Target: HhH-GPD domain-containing protein from an Acidobacteriota bacterium.

Target sequence: MLRLGGILPDQRAERLQEIARRVKGEYGGDLQAALMRWMPEEKQQPGRAVRAAKKILREFPVIGEPSAEKILLFSKLAPVAAVPSAFVEVPTRLWVGKPGKNYAADYRAARDILSAGLAETFEARQRAYLLLKKHGEQTCKRSEPKCEVCPLTGQCAYIQLQAADRHVV

Starting minibinder sequence: MRRLSSEDLRRVEEAIRSSDDDDILADALIALLAYRLARTRRQRRRLARVMRRRGRRSGDRAVRRAFAELFREV

Modelled complex:
Amino acid sequence: MLRLGGILPDQRAERLQEIARRVKGEYGGDLQAALMRWMPEEKQQPGRAVRAAKKILREFPVIGEPSAEKILLFSKLAPVAAVPSAFVEVPTRLWVGKPGKNYAADYRAARDILSAGLAETFEARQRAYLLLKKHGEQTCKRSEPKCEVCPLTGQCAYIQLQAADRHVV
Amino acid sequence: MRRLSSEDLRRVEEAIRSSDDDDILADALIALLAYRLARTRRQRRRLARVMRRRGRRSGDRAVRRAFAELFREV
Repeated sequence: MLRLGGILPDQRAERLQEIARRVKGEYGGDLQAALMRWMPEEKQQPGRAVRAAKKILREFPVIGEPSAEKILLFSKLAPVAAVPSAFVEVPTRLWVGKPGKNYAADYRAARDILSAGLAETFEARQRAYLLLKKHGEQTCKRSEPKCEVCPLTGQCAYIQLQAADRHVV
Repeated sequence: MRRLSSEDLRRVEEAIRSSDDDDILADALIALLAYRLARTRRQRRRLARVMRRRGRRSGDRAVRRAFAELFREV
């Protein structure tokens, strides 16, 4: 039977069912225990527990690095400096000025800047995530940032780079 | 001991509520994992309700049913 329209909603339902099957079949209904397995040893081997948890999460359908870090942060598994995947342009514009070679590199650069500048706490990093998302939705929009009403233009690398490009001779 | 405070729940709900449909799988995992941290049945019901609302916005009965099944197991 051919399906016209609605293919994306059917695929989402199928993917959600796959998540449920994996949690039940591979983790005995306790995904949290699997993700937390290495956390008691985190002090001895910093970063290993987080890397192991991310590897598990990324095996689920359509879960890439930004989604895995969002999950760790908001499920209170690890206070990583996740960046909203739809708004990587926001921290890129603010602190780098222009896009790099690809999306994944831009995501990691933005995350690393946030990680260095934000307290390693769930509260600080969850707040930053939500603020960057809201700023991208309302002001620093993907295709046409509203710089004329942006309160951050005084420190924005994007604005400085645009001014320099207009005066290059 | 990790716990889900009222502040934590509010931020989870905001992250899920404001997400687009491309994040629905990540949000399902967040809600499922936060469900295990919830201290009360009321907190668990709030998380399930947030995800049901995501399913209604997609307009897909299959997605709504998949969420109901996913949270019934937990």

All structures and effects on binding here are computed, and none has been tested by experiment.

## Design 1

If the binder carried p.Val12Leu, p.Leu29Met and p.Leu70Met, would binding suffer?

Result: No, it is predicted to hold steady, and the starting design remains the incumbent. In binder helix 2, Met29 keeps leucine's hydrophobic contacts with target Ile19, Phe60 and Ile71, trading Ile63 for Leu31. Binder positions 12 and 70 now only graze target Phe74 and Ala20, respectively.

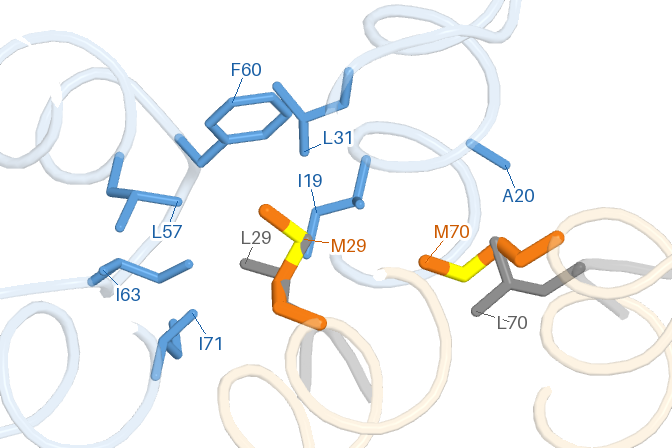
Mutations p.Leu29Met and p.Leu70Met near target Ile19, Ala20 and Phe60, with old side chains gray, new ones orange and target residues blue. The close-ups each come from a single predicted structure, whose polar contacts are dashed; the text goes by what most predictions agree on, which may be fewer bonds.

## Design 2

Is the variant with p.Arg11Gln, p.Ser18Asp and p.Leu37Pro a downgrade from the incumbent?

Result: Yes, a predicted downgrade. In binder helix 1, Gln11 loses arginine's hydrogen bond to target Gln126 and most of its packing. Binder Pro37 scarcely reaches target Gln32 and may strain helix 2, while Asp18 adds little contact.

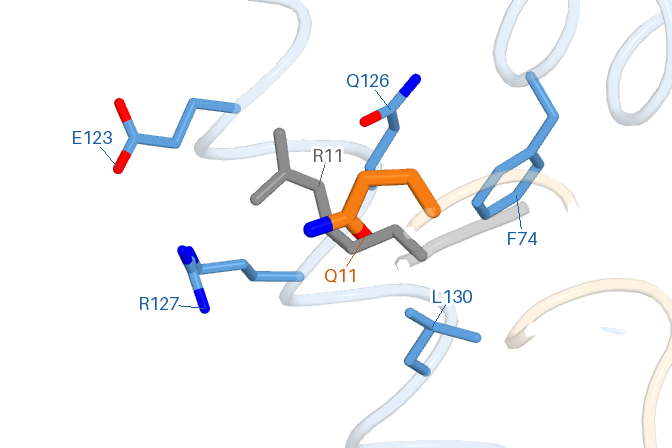
Mutation p.Arg11Gln beside target Glu123, Gln126 and Leu130.

## Design 3

With p.Arg11Leu, p.Ala26Glu and p.Glu73Val, is binding tightened or loosened?

Result: Tightened, by the look of the prediction, and all three mutations carry forward. Binder Leu11 rests against target Gln126 and Leu130 without placing a positive charge near Arg127. In helix 2, binder Glu26 adds a hydrogen bond to target Ser67 and a salt bridge to Lys70. Either could explain the gain, whereas binder Val73 makes no lasting contact.

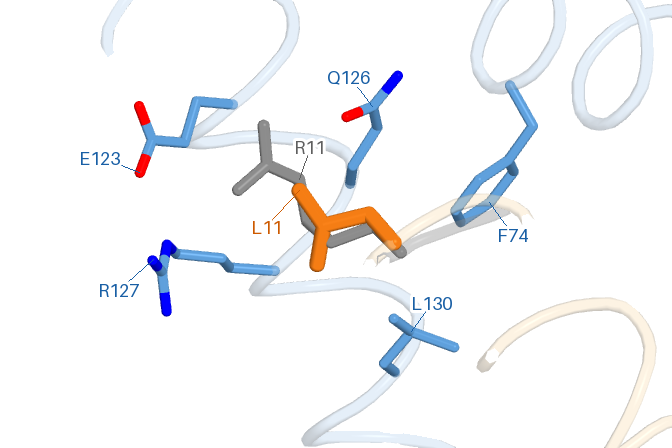
Mutation p.Arg11Leu beside target Gln126, Arg127 and Leu130.

## Design 4

Would p.Ser18Asn, p.Ile24Asn and p.Leu29Phe disrupt binding?

Result: Yes, predicted binding is severely disrupted. Binder Asn24 gives up isoleucine's packing against target Arg12. Binder Phe29 touches more of the hydrophobic patch, adding target Leu31 and Leu57, and binder Asn18 leans on target Lys133. Extra contacts need not mean a better fit: the ring may crowd the patch, though its effect is not isolated.

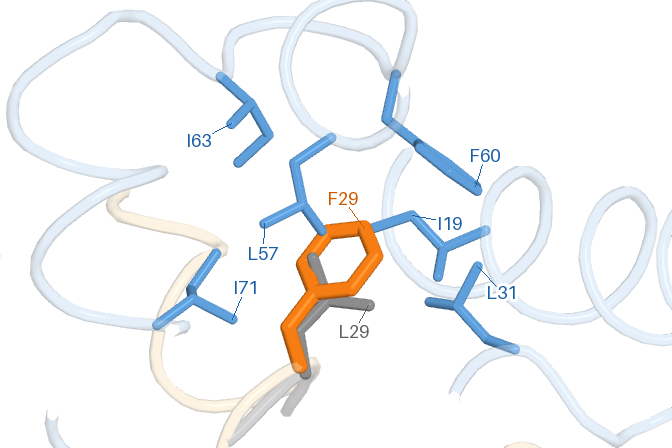
Mutation p.Leu29Phe among target Ile19, Leu31, Leu57 and Phe60.

## Design 5

If p.Asp23Pro were made, would binding suffer?

Result: Yes, it is expected to suffer greatly. Both residues only skim target Lys70, so local contacts do not explain the drop. Proline may distort the early part of binder helix 2, and it removes a negative charge near that lysine.

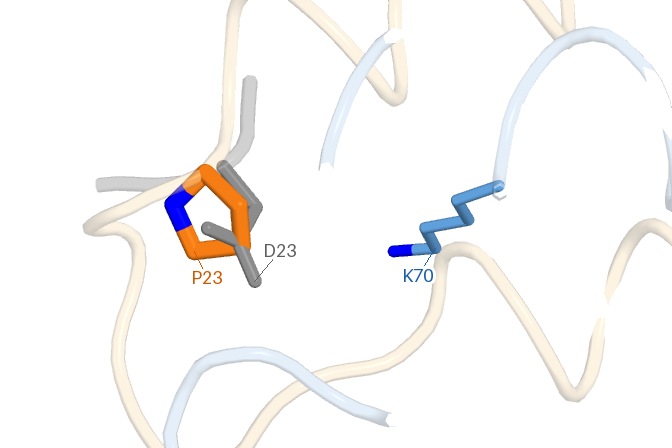
Mutation p.Asp23Pro near target Lys70.

## Design 6

Should p.Glu26Tyr, p.Leu33Ser and p.Ala62Phe together be considered a downgrade?

Result: Yes, a large one in the model. Binder Tyr26 forms hydrogen bonds but loses the salt bridge to target Lys70. Binder Ser33 offers a hydrogen bond to target Gln32 in place of leucine's broad packing, which includes target Leu31 and Leu35. Both losses could matter, and binder Phe62 hardly engages the target.

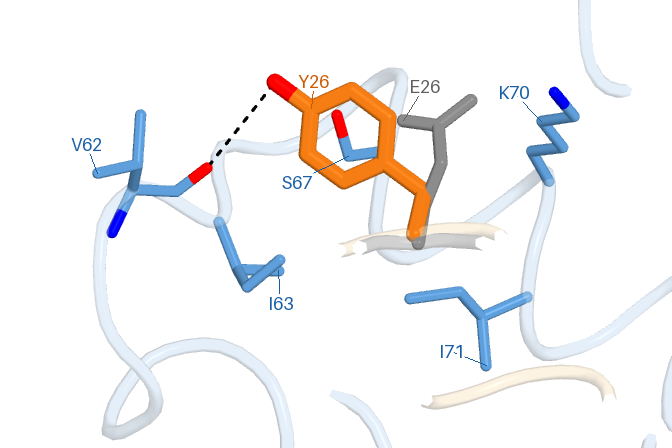
Mutation p.Glu26Tyr beside target Val62, Ser67 and Lys70.

## Design 7

Do p.Glu26Ser, p.Arg36Asp and p.Val63Ile tighten or loosen binding?

Result: They loosen it, according to the prediction. Binder Arg36 pairs with target Asp30, so aspartate there turns attraction into likely repulsion. Binder Ser26 loses the bridge to target Lys70, although binder Asp23 picks one up. Binder Ile63 keeps valine's partners. The charge reversal is a plausible cause, but it is not tested alone.

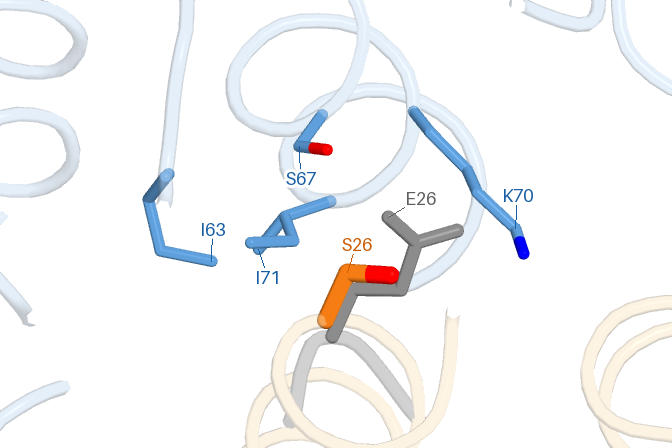
Mutation p.Glu26Ser beside target Ser67, Lys70 and Ile71.

## Design 8

Would binding be disrupted by p.Asp20Phe, p.Phe67Lys and p.Leu70Met?

Result: Yes, modelled binding falls sharply. The binder's loop loses the salt bridge from Asp20 to target Lys133. In binder helix 4, Lys67 and Met70 only brush target Leu16 and Ala20, nonpolar residues that their predecessors cover more closely.

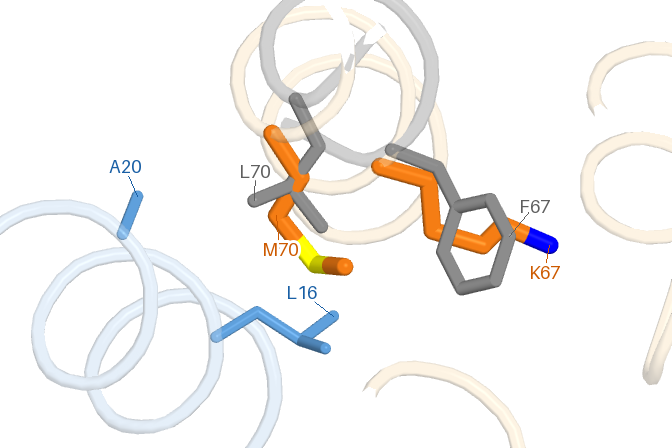
Mutations p.Phe67Lys and p.Leu70Met opposite target Leu16 and Ala20.

## Design 9

If p.Asp21Glu were introduced, would binding suffer?

Result: No, it is computed to stay about level, so the incumbent stands. Either acid, early in binder helix 2, makes only glancing contact with target Arg12, which may be why the extra length matters little.

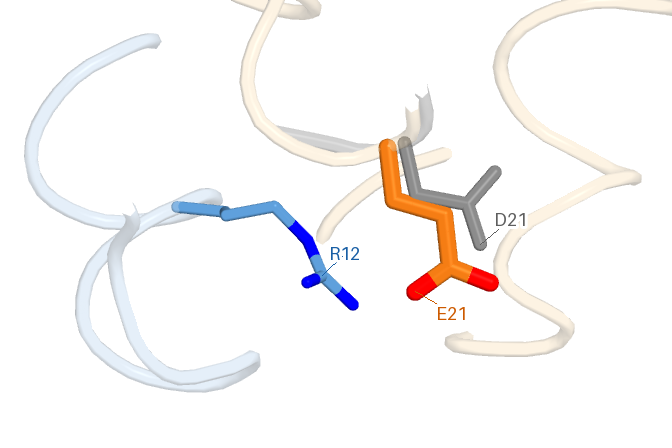
Mutation p.Asp21Glu near target Arg12.

## Design 10

Does p.Glu26Trp count as a downgrade from the incumbent?

Result: Yes, a steep predicted downgrade. Binder Trp26 still hydrogen-bonds to target Ser67 but loses Lys70 and Ile71. Nearby, binder Ile24 and Leu29 lose their packing against target Arg12 and Phe60, respectively, suggesting that the bulky ring unseats helix 2.

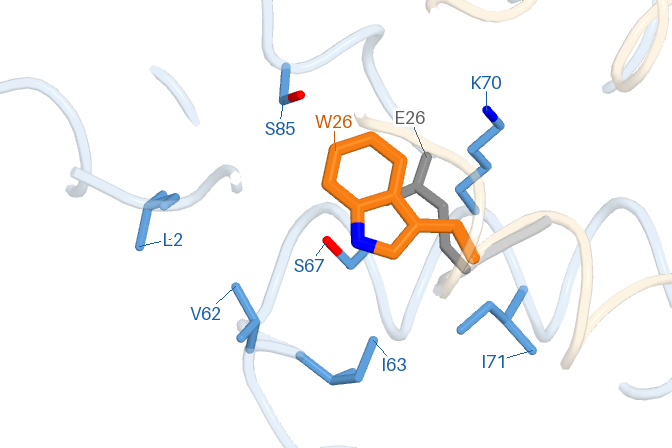
Mutation p.Glu26Trp among target Ile63, Ser67, Lys70 and Ile71.

## Design 11

With p.Phe67Asp, is binding tightened or loosened?

Result: Greatly loosened, going by the model. Binder Phe67 lies against target Leu16, which aspartate hardly reaches. As with lysine in design 8, a charged group seems a poor substitute on this hydrophobic surface.

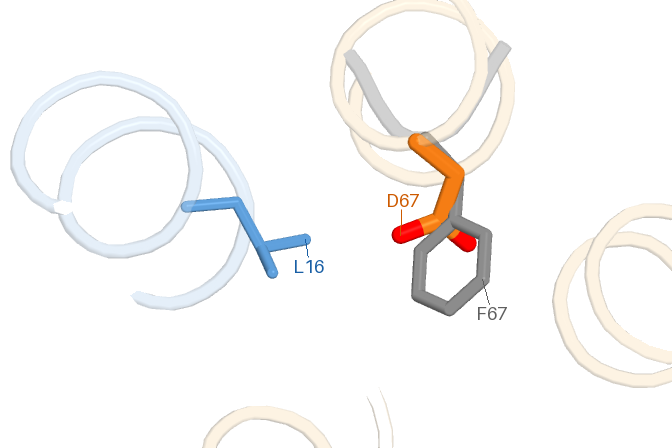
Mutation p.Phe67Asp opposite target Leu16.

## Design 12

Would p.Glu7Leu, p.Leu33Lys and p.Val63Ala disrupt binding?

Result: Yes, heavy disruption is predicted. The binder cannot be placed reliably, so only the old contacts offer clues. Binder Glu7 forms a salt bridge with target Arg127, Val63 meets target Arg12 and Ala13, and Leu33 occupies a largely nonpolar site that probably disfavors lysine.

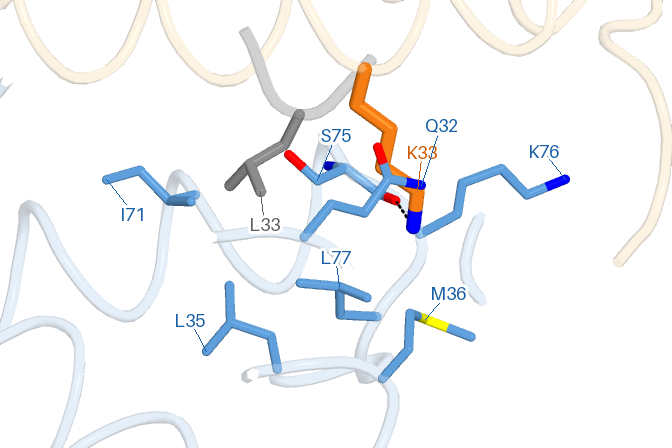
Mutation p.Leu33Lys with target Gln32, Leu35, Ser75 and Leu77.

## Design 13

If p.Ala15Phe, p.Glu26Leu and p.Leu29Ala were made, would binding suffer?

Result: Yes, predicted binding suffers badly, and no dependable binding arrangement emerges. Binder Ala29 is probably too small to fill leucine's place among target Ile19, Phe60, Ile63 and Ile71, and binder Leu26 cannot keep glutamate's polar bonds. The role of binder Phe15 is unclear.

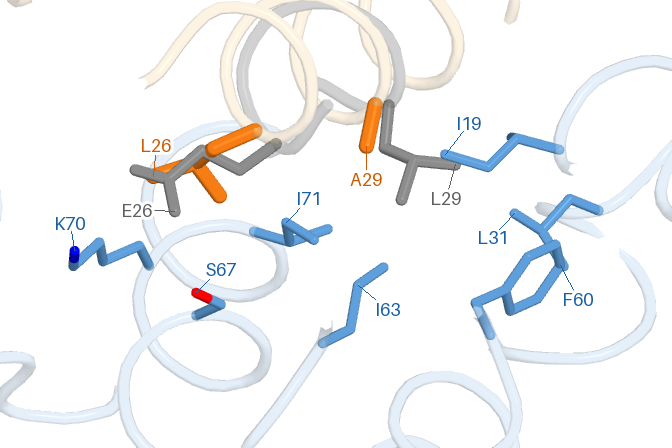
Mutations p.Glu26Leu and p.Leu29Ala with target Ile19, Phe60, Ser67 and Lys70.

## Design 14

Should the p.Ile30Leu variant be considered a downgrade?

Result: No, it is a predicted upgrade and becomes the incumbent. In the middle of helix 2, binder Leu30 keeps target Ile71 and Phe74 while exchanging Lys70 for Ser75. Binder Leu11 also gains contact with target Phe74. Moving the side chain's branch point outward may suit this surface better, and leucine generally favors helices.

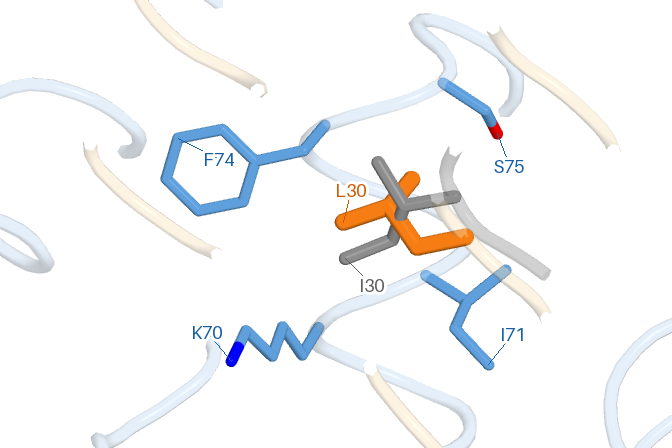
Mutation p.Ile30Leu beside target Lys70, Ile71, Phe74 and Ser75.

## Design 15

With p.Ala15Leu, p.Leu25Phe and p.Glu26Ser, does binding tighten or loosen?

Result: It is predicted to tighten, and all three mutations are kept. Binder Leu15 extends beyond target Phe74 to Tyr129 and Leu130, while binder Phe25 adds target Arg12 to its existing partners. Binder Ser26 hydrogen-bonds to target Lys70, and binder Asp23 takes over the salt bridge. Ser26 also appears in the poorer design 7, so the added packing may drive the gain, but the contributions cannot be separated.

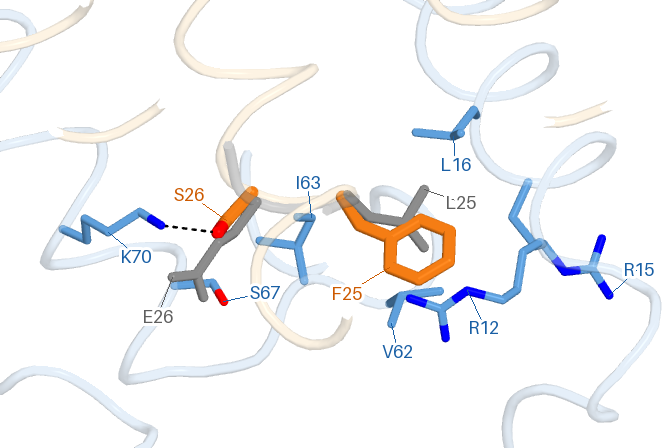
Mutations p.Leu25Phe and p.Glu26Ser near target Arg12, Leu16, Ser67 and Lys70.

## What this target wants

Design 15 is the best overall, predicted to bind far better than the start. It carries p.Arg11Leu, p.Ala15Leu, p.Leu25Phe, p.Ala26Ser, p.Ile30Leu and p.Glu73Val.

Final sequence: MRRLSSEDLRLVEELIRSSDDDDIFSDALLALLAYRLARTRRQRRRLARVMRRRGRRSGDRAVRRAFAELFRVV

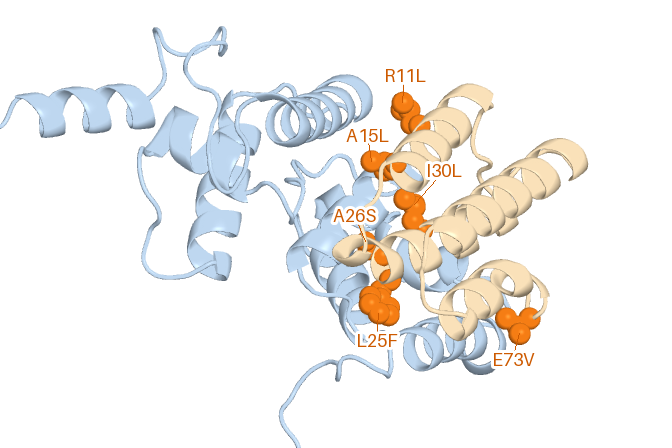
The final complex, with the target pale blue, the binder pale orange and side chains that differ from the start as orange spheres.

The predictions favor a hydrophobic face on binder helix 2, with Phe25 and leucines at 29, 30 and 33 covering the target surface around Ile19, Leu31, Phe60, Ile71 and Phe74. On its flanks, they favor binder Leu11 and Leu15 against target Phe74, and binder Phe67 against target Leu16.

The better designs also keep polar partners: serine or glutamate at binder position 26 and aspartates at 23 and 27 near target Lys70, and binder Arg36 opposite target Asp30.

Single mutations argue most clearly against proline at binder position 23, tryptophan at 26 and aspartate at 67. With less certainty, combined mutations disfavor alanine or phenylalanine at 29, polar side chains at 33 and an acid at 36.